The surface covered by this antibody was the exposed N-terminal tail of a small zinc-finger domain-containing protein from Alphaproteobacteria, together with neighboring strands and the loops beside them. All structures described here, and all comparisons of binding, came from computation; nothing was measured in the laboratory.

Target sequence: MAGHPIPHFSNDAGHSTITVGVKEFMCVGANPPHDHPHVYLDMGDEPEIVCGYCSTLYRYDAALRADETRPEGCLFAAAA

Starting antibody, heavy chain then light chain: VH: EVKLEESGGGLVQPGGSMKLSCAASGFIHNNYMIDWVRQSPEKGLEWVAEIIKRKKGDAIHYAESVKGRFTVSRDDSKSSVYLQMNSLRAEDTGIYYCSGEDSFYWGQGTLVTVSA VL: QVVLTQSPGIMSASPGEKVTITCSASSSAYEMYWFQQKPGTSPKLWIYSASILKSGVPARFRGSGSGTSYSLTISRMEAEDAATYYCQQDDYDSATFGGGTKLEIK

Co-folded model of the target and the binder:
Amino acid sequence: MAGHPIPHFSNDAGHSTITVGVKEFMCVGANPPHDHPHVYLDMGDEPEIVCGYCSTLYRYDAALRADETRPEGCLFAAAA
Amino acid sequence: EVKLEESGGGLVQPGGSMKLSCAASGFIHNNYMIDWVRQSPEKGLEWVAEIIKRKKGDAIHYAESVKGRFTVSRDDSKSSVYLQMNSLRAEDTGIYYCSGEDSFYWGQGTLVTVSA
Amino acid sequence: QVVLTQSPGIMSASPGEKVTITCSASSSAYEMYWFQQKPGTSPKLWIYSASILKSGVPARFRGSGSGTSYSLTISRMEAEDAATYYCQQDDYDSATFGGGTKLEIK
């Protein structure tokens, strides 16, 4: 809702692992019917975290920008 | 399932103080975001404050209209977030909600009336 | 501080009529949300990320827009859609709601 804007990532393609450039973010999961609540994830000092809703493994890579993902295209964006 | 329940509202005089509670359960991670949002007939919905429980220390933000008068805190042993409201004004009257998980969950609200 | 202006403030629509509610922002949004609220209940998240319907929201609803101009559209009004709708935008360390649009059934 408020506070600092942080990236939202989705796993609509069903990747087992998504590498991201931030340690704090929101996981959206997939679009309906696989929809879950936006959940705030914080890796802390760890290099990875698993989403408790959709089981996506997120790994941190400092070389990536905040809006970048590996595989590409997992940044959640509003449709125009 | 995340469950949020507000309490602590009531009638208070201008200049008075009141502390609201948000009992929060069902978060599946040890970090979370909770927002305080209030509602009045005149202004509709108005964001008040946010607390983000982070591993490297909480982040807390306030609307300008309440900054310096309201304080957010938490007590994990009671699974609760609090809104301490001081120097209350008539314009602070409204239903106060807590909201979590990026607005997916809302409590039922608690009414605060600031009136002489 | 970002200001959200919703239009109209109040409107009525007949069953089956197309409804459009607008939300204009004073500066570009990071995230745009829409909420539905019926009297005596808490707000419900209806649309997030400008265009994604929350699970359980009827497919006749559509969110659209980017930058400073957003809309919520109902392709065919139903009686159960009568409610107040709020847009909400995140900014740096703050959030802003629109003033609301009360949608009534004729």

Residues are numbered sequentially along each chain. On the target, M1 to I6 formed a flexible, largely uncharged edge, Y40, L41 and D42 lay on a strand, E24 added a negative charge, and P37 and H38 sat in a loop. In the starting model, the heavy chain met the Y40 strand through its first two CDRs and the P37 loop through CDR-H3. Heavy R54 formed a salt bridge with target E24, and heavy K55 hydrogen-bonded to target D42. The light chain reached the tail and, through light Y48, target D35.

The first design combined heavy N31L, M33V and F104V. In the parent sequence, N31 hydrogen-bonded to the backbone of target Y40 and packed against Y40 and D42; M33 packed against I6, M26 and Y40; F104 lay against P37 and H38. The triple variant was a poorer predicted binder, so the parent sequence was kept. Its new contacts could not be modelled with confidence. Leucine cannot make the hydrogen bond that N31 made, which may have contributed.

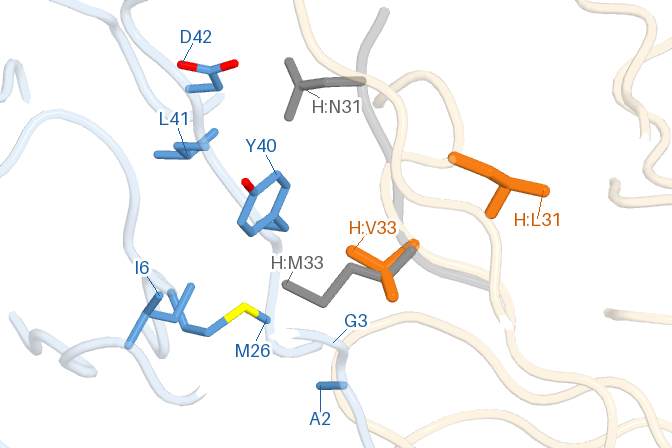
Close-up of heavy M33V and N31L near target Y40, L41 and D42, with the old side chains gray, the new ones orange and the target's residues blue. Throughout, dashed lines are the polar contacts of just the one model drawn; only those that persist from model to model count as bonds in the text.

The next design carried heavy I28P, heavy F104Y and light Y92S. I28 had packed against target G52 and Y53, F104 against P37 and H38, and light Y92 had paired backbone to backbone with H4. This was a better predicted binder, and all three substitutions were carried forward. P28 kept both of its neighbors, Y104 kept P37, and light S92 made only slight contact with G3 and P5. Heavy E101 gained a hydrogen bond to target Y53, which may have helped, but the three substitutions cannot be separated.

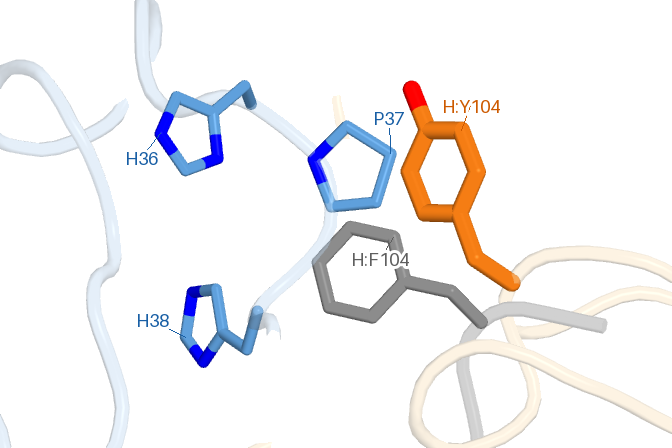
Close-up of heavy F104Y beside target P37 and H38.

Heavy D35Y, K56A and Y104V were then combined. D35 had packed against target M1, K56 had lain at the margin near E24 and D42, and Y104 had packed against P37. The result was a poorer predicted binder, and the parent sequence stood. No dependable contacts could be assigned to the new residues. Valine lacks the aromatic ring that Y104 offered P37, a plausible part of the loss.

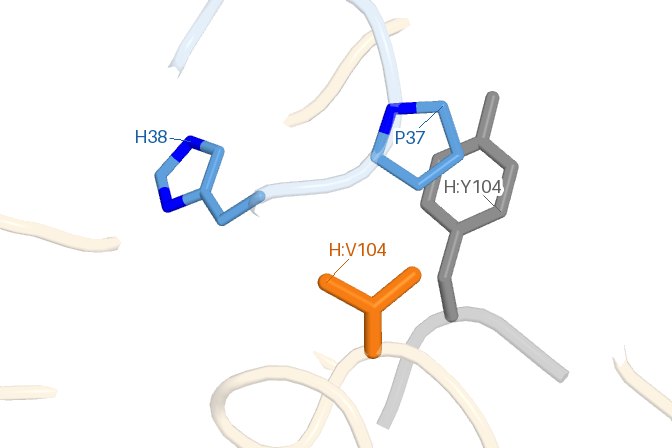
Close-up of heavy Y104V beside target P37 and H38.

Heavy N31S was tested alone. In the current parent, N31 came only loosely near target Y40, L41, D42 and I49. The design was about as good a predicted binder as its parent, and the substitution was not kept. S31 hydrogen-bonded to the backbone of Y40 and packed against that residue, while heavy H29 gained a hydrogen bond to the backbone of G52. These added contacts brought no clear predicted benefit, and the model does not show why.

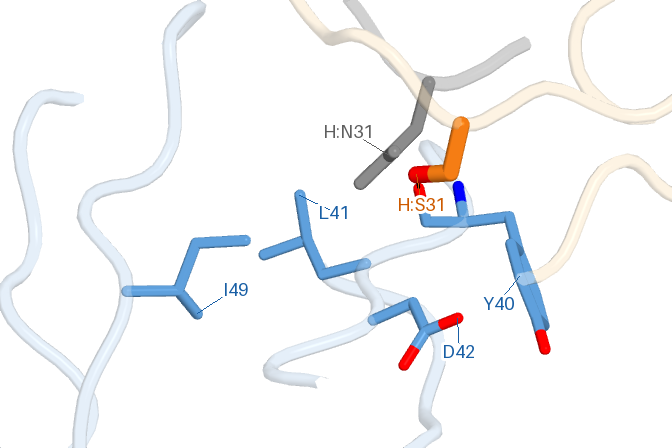
Close-up of heavy N31S near target Y40, L41, D42 and I49.

Another design joined heavy P28W, heavy N31R and light Y30L. P28 packed against target G52 and Y53, N31 made its loose contacts with the strand, and light Y30 packed against H4 and P5 and hydrogen-bonded to the backbone of H4. It was a poorer predicted binder, leaving the parent sequence unchanged. The new side chains had no trustworthy placement. Tryptophan is much larger than proline and may have crowded the site at G52 and Y53.

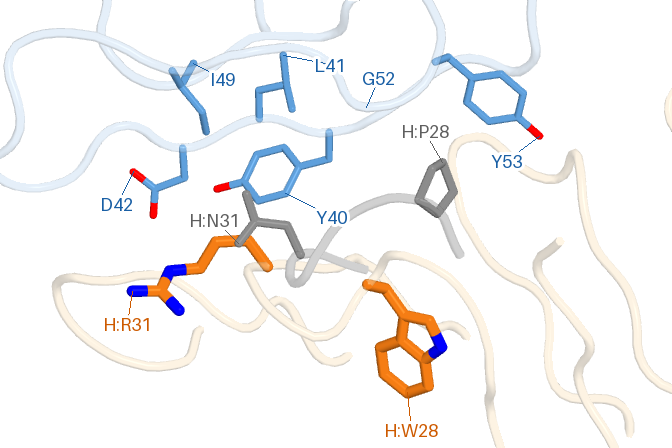
Close-up of heavy N31R and P28W near target Y40, D42, G52 and Y53.

Heavy R54Y, light Y48E and light D90N came together next. Heavy R54 held its salt bridge with target E24 and packed against Y40; light Y48 hydrogen-bonded to D35 and packed against H38; light D90 packed against M1, A2 and G3. Together they made a poorer predicted binder, and none was retained. The altered contacts remained unresolved. Tyrosine carries no positive charge to pair with E24, a likely cost.

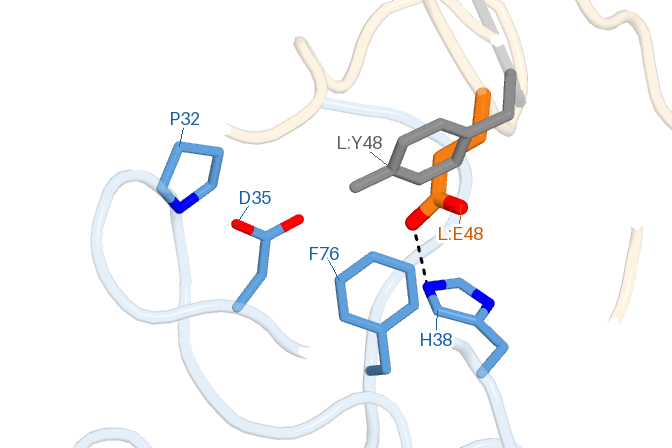
Close-up of light Y48E near target P32, D35, H38 and F76.

Heavy K56V was a single substitution at a residue with only marginal contact to target E24 and D42. Predicted binding was essentially unchanged, and the parent sequence kept its lysine. V56 occupied the same marginal position. With so little contact at stake, exchanging a charged side chain for a nonpolar one probably mattered little.

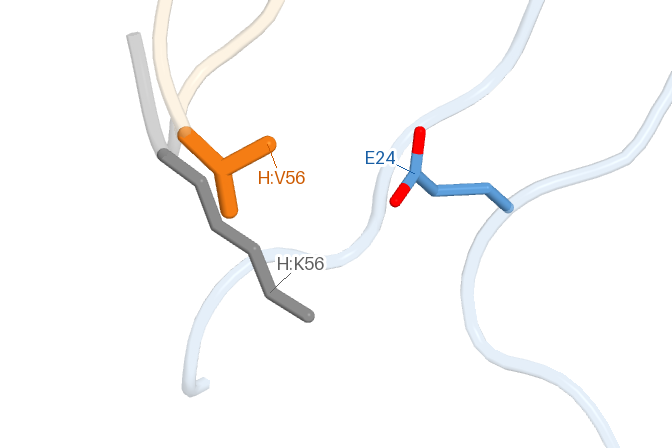
Close-up of heavy K56V near target E24.

Heavy P28F, light Y48R and light D90V formed the following design. P28 packed against target G52 and Y53, light Y48 bonded to D35 and packed against H38, and light D90 lay against M1, A2 and G3. This too was a poorer predicted binder, and the parent sequence was retained. No firm contacts emerged for the replacements. Arginine could in principle attract D35, but it lacks the aromatic ring that Y48 placed against H38.

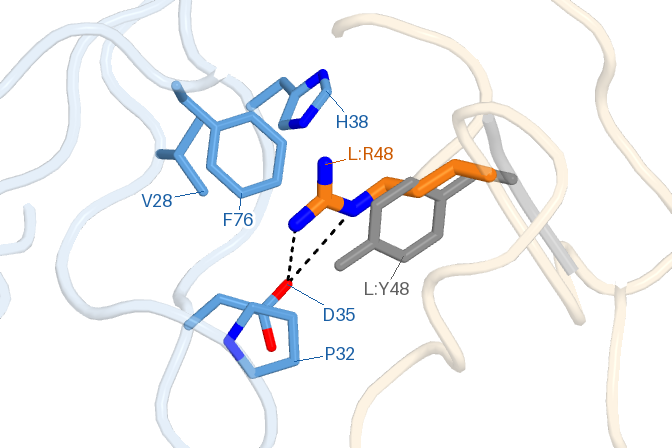
Close-up of light Y48R near target D35, H38 and F76.

Heavy H29L and D102F were paired with light S55N. H29 packed against target V39 and Y53, D102 hydrogen-bonded to the backbone of M1, and light S55 sat at the edge near P33. The combination was a poorer predicted binder and was set aside. L29 held no lasting contact, F102 packed against H8 and M26, and light N55 stayed near P33. Phenylalanine cannot replace the hydrogen bond from D102, which may explain part of the decline.

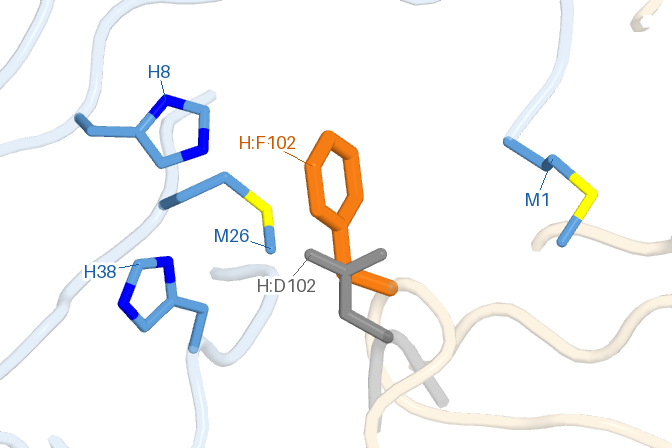
Close-up of heavy D102F near target M1, H8, M26 and H38.

Heavy E101W replaced a residue that hydrogen-bonded to target Y53 and packed against it. Alone, this substitution gave a poorer predicted binder, and E101 stayed. The position of W101 against the target was too uncertain to interpret. Tryptophan has no acidic group, so the loss of that polar interaction is one likely cause.

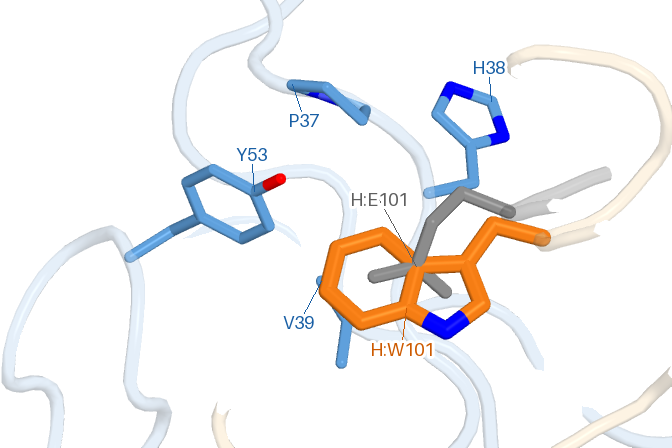
Close-up of heavy E101W near target P37, H38, V39 and Y53.

Light D91S changed a residue whose backbone paired with the backbone of target G3. The design matched its parent as a predicted binder, and the aspartate was kept. S91 preserved the same backbone pairing, which does not depend on the side chain and probably accounts for the tolerance.

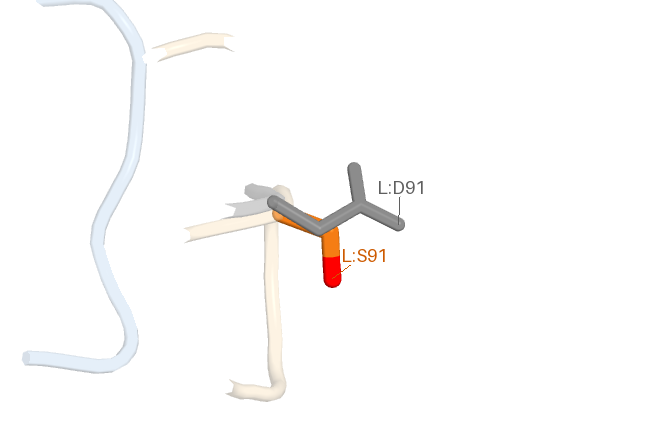
Close-up of light D91S, with no target residue close enough to be drawn.

Heavy N31S returned, now with M33F and Y104F. N31 and M33 made only weak contacts, the latter with target M26, while Y104 packed against P37. The trio was a better predicted binder and became the new parent sequence. S31 packed against Y40 and D42 and hydrogen-bonded to D42; F33 packed against H4 and Y40; F104 packed against P37 and H38. The larger aromatic contact at position 33 may have helped, although the three effects were not isolated.

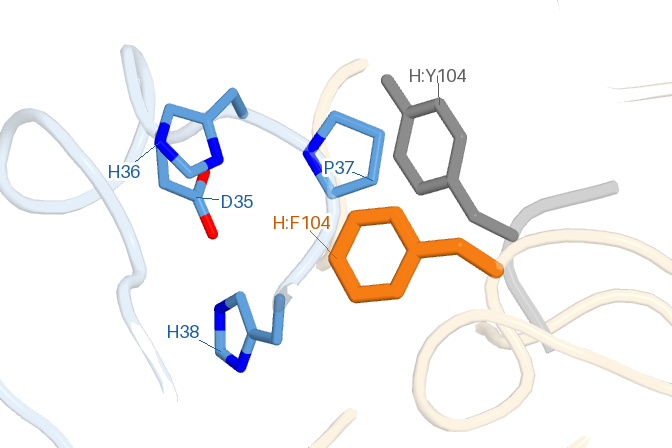
Close-up of heavy Y104F near target D35, P37 and H38.

Heavy H29L was next examined by itself. H29 packed against target L41 and C51 and hydrogen-bonded to the backbone of G52. The variant was a far poorer predicted binder, so histidine remained. L29 could not be placed reliably. Leucine keeps some nonpolar bulk but cannot form the hydrogen bond, a probable reason for the loss.

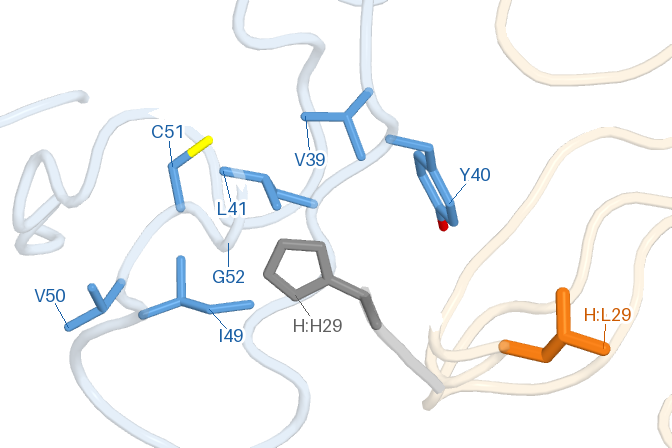
Close-up of heavy H29L, laid onto the earlier design's pose, near target L41, C51 and G52.

Heavy R54F removed the residue that formed the salt bridge with target E24. Again, the single substitution produced a much poorer predicted binder, and the parent sequence kept R54. The model offered no dependable contacts for F54. An uncharged ring cannot balance the negative charge of E24, which likely underlies the drop.

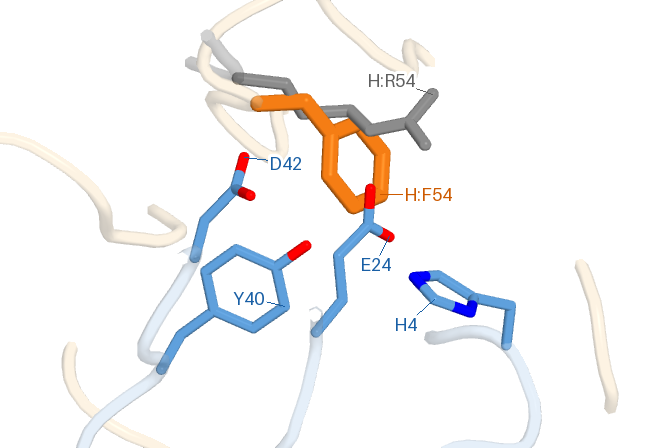
Close-up of heavy R54F near target H4, E24, Y40 and D42.

Heavy Y32L and S103M were joined by light S55K. All three original residues were peripheral: Y32 near target Y40, S103 near M1, and light S55 near P33. The design was a poorer predicted binder and was not adopted. L32 and M103 held no stable contact, while light K55 came near P33 and D35. Heavy H29 also lost its hydrogen bond to the G52 backbone, a possible indirect cause.

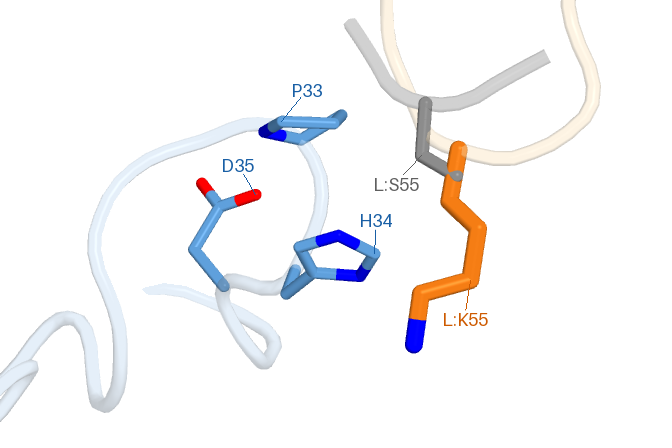
Close-up of light S55K near target P33, H34 and D35.

Heavy F33Q tested the aromatic residue that packed against target H4 and Y40. It was a far poorer predicted binder, and F33 was retained. Q33 made only faint contact with M1, A2 and G3. Glutamine is polar and has no ring, so it probably could not replace the packing against Y40.

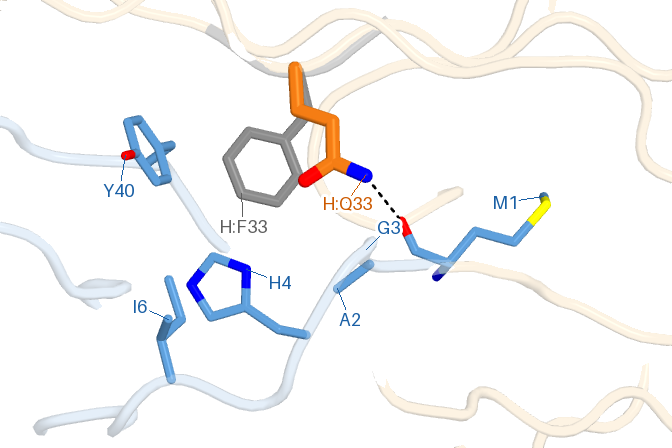
Close-up of heavy F33Q near target M1, A2, G3, H4 and Y40.

Heavy Y105D replaced a tyrosine that packed against target P37. The outcome was a far better predicted binder, and D105 entered the parent sequence. D105 itself kept no steady contact with the target. Heavy P28 gained packing against V39, and heavy E101 moved its hydrogen bond from Y53 to the backbone of Y40. These shifts may contribute, but they do not fully explain so large a gain.

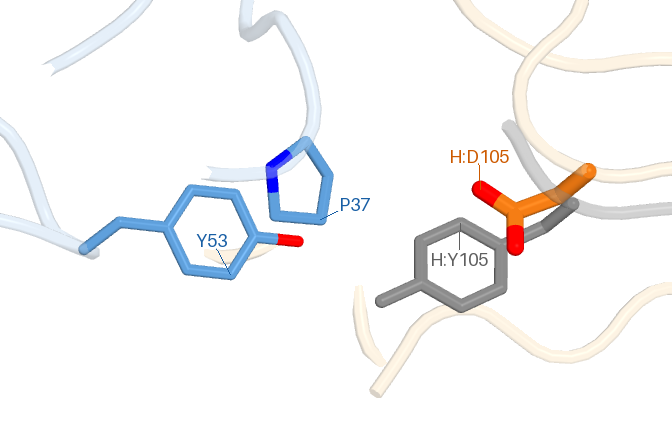
Close-up of heavy Y105D near target P37 and Y53.

Heavy P28S and F33Q were combined with light Y48L. P28 packed against target V39, G52 and Y53; F33 packed against Y40; light Y48 hydrogen-bonded to D35 and packed against H38 and F76. The triple variant was a far poorer predicted binder, and the parent sequence was left intact. Its contacts were not modelled confidently. Losing the ring at position 33 is a likely contributor, since F33Q alone had also been costly.

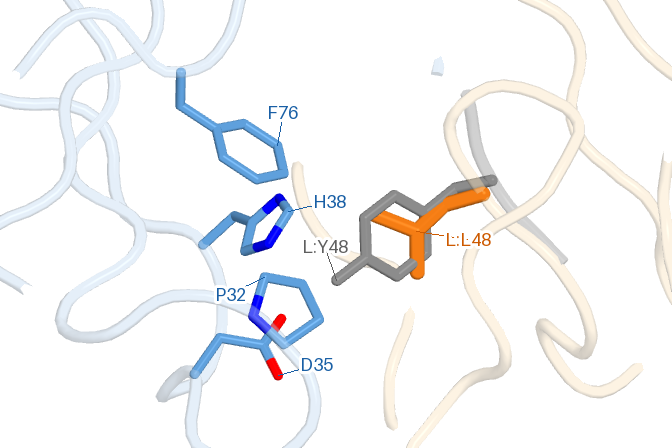
Close-up of light Y48L, laid onto the earlier design's pose, near target P32, D35, H38 and F76.

The best design overall was the parent sequence containing Y105D, a far better predicted binder than the starting antibody. It differed from the start by heavy I28P, N31S, M33F and Y105D and light Y92S; heavy position 104 had returned to phenylalanine. Confidence in its modelled interface was moderate.

Best design, heavy chain then light chain: VH: EVKLEESGGGLVQPGGSMKLSCAASGFPHNSYFIDWVRQSPEKGLEWVAEIIKRKKGDAIHYAESVKGRFTVSRDDSKSSVYLQMNSLRAEDTGIYYCSGEDSFDWGQGTLVTVSA VL: QVVLTQSPGIMSASPGEKVTITCSASSSAYEMYWFQQKPGTSPKLWIYSASILKSGVPARFRGSGSGTSYSLTISRMEAEDAATYYCQQDDSDSATFGGGTKLEIK

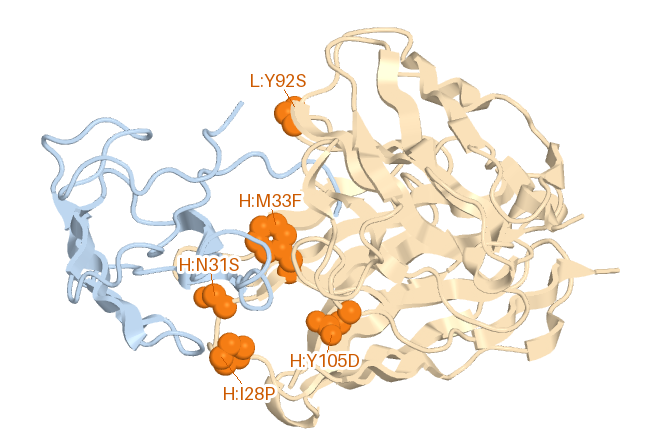
The whole final complex, with the target pale blue, the binder pale orange and the side chains that differ from the start shown as orange spheres.

For this target, the predictions favor a heavy chain that fits closely against the Y40 strand and meets its charged neighbors. The clearest lessons come from single substitutions: an aromatic residue at heavy 33 to pack against Y40, arginine at heavy 54 to pair with E24, histidine at heavy 29 to reach the G52 backbone, and glutamate rather than tryptophan at heavy 101. Aspartate was strongly favored over tyrosine at heavy 105, although its benefit was not a direct contact.

Other preferences are less certain because substitutions came together. Phenylalanine or tyrosine at heavy 104 suited the P37 loop, whereas valine appeared only in poorer predicted binders. Proline at heavy 28 persisted, while tryptophan, phenylalanine and serine there all occurred in unfavorable combinations. The same was true of glutamate, arginine and leucine at light 48, where tyrosine offers both a ring for H38 and a hydrogen bond to D35. At heavy 31, asparagine and serine were similar when compared directly, but leucine and arginine appeared only in poorer combinations. Heavy 56 tolerated valine and light 91 tolerated serine, so neither side chain seems to carry much of the predicted interface. The main things to avoid are losing the charge at heavy 54, the ring at heavy 33 or the polar group at heavy 29.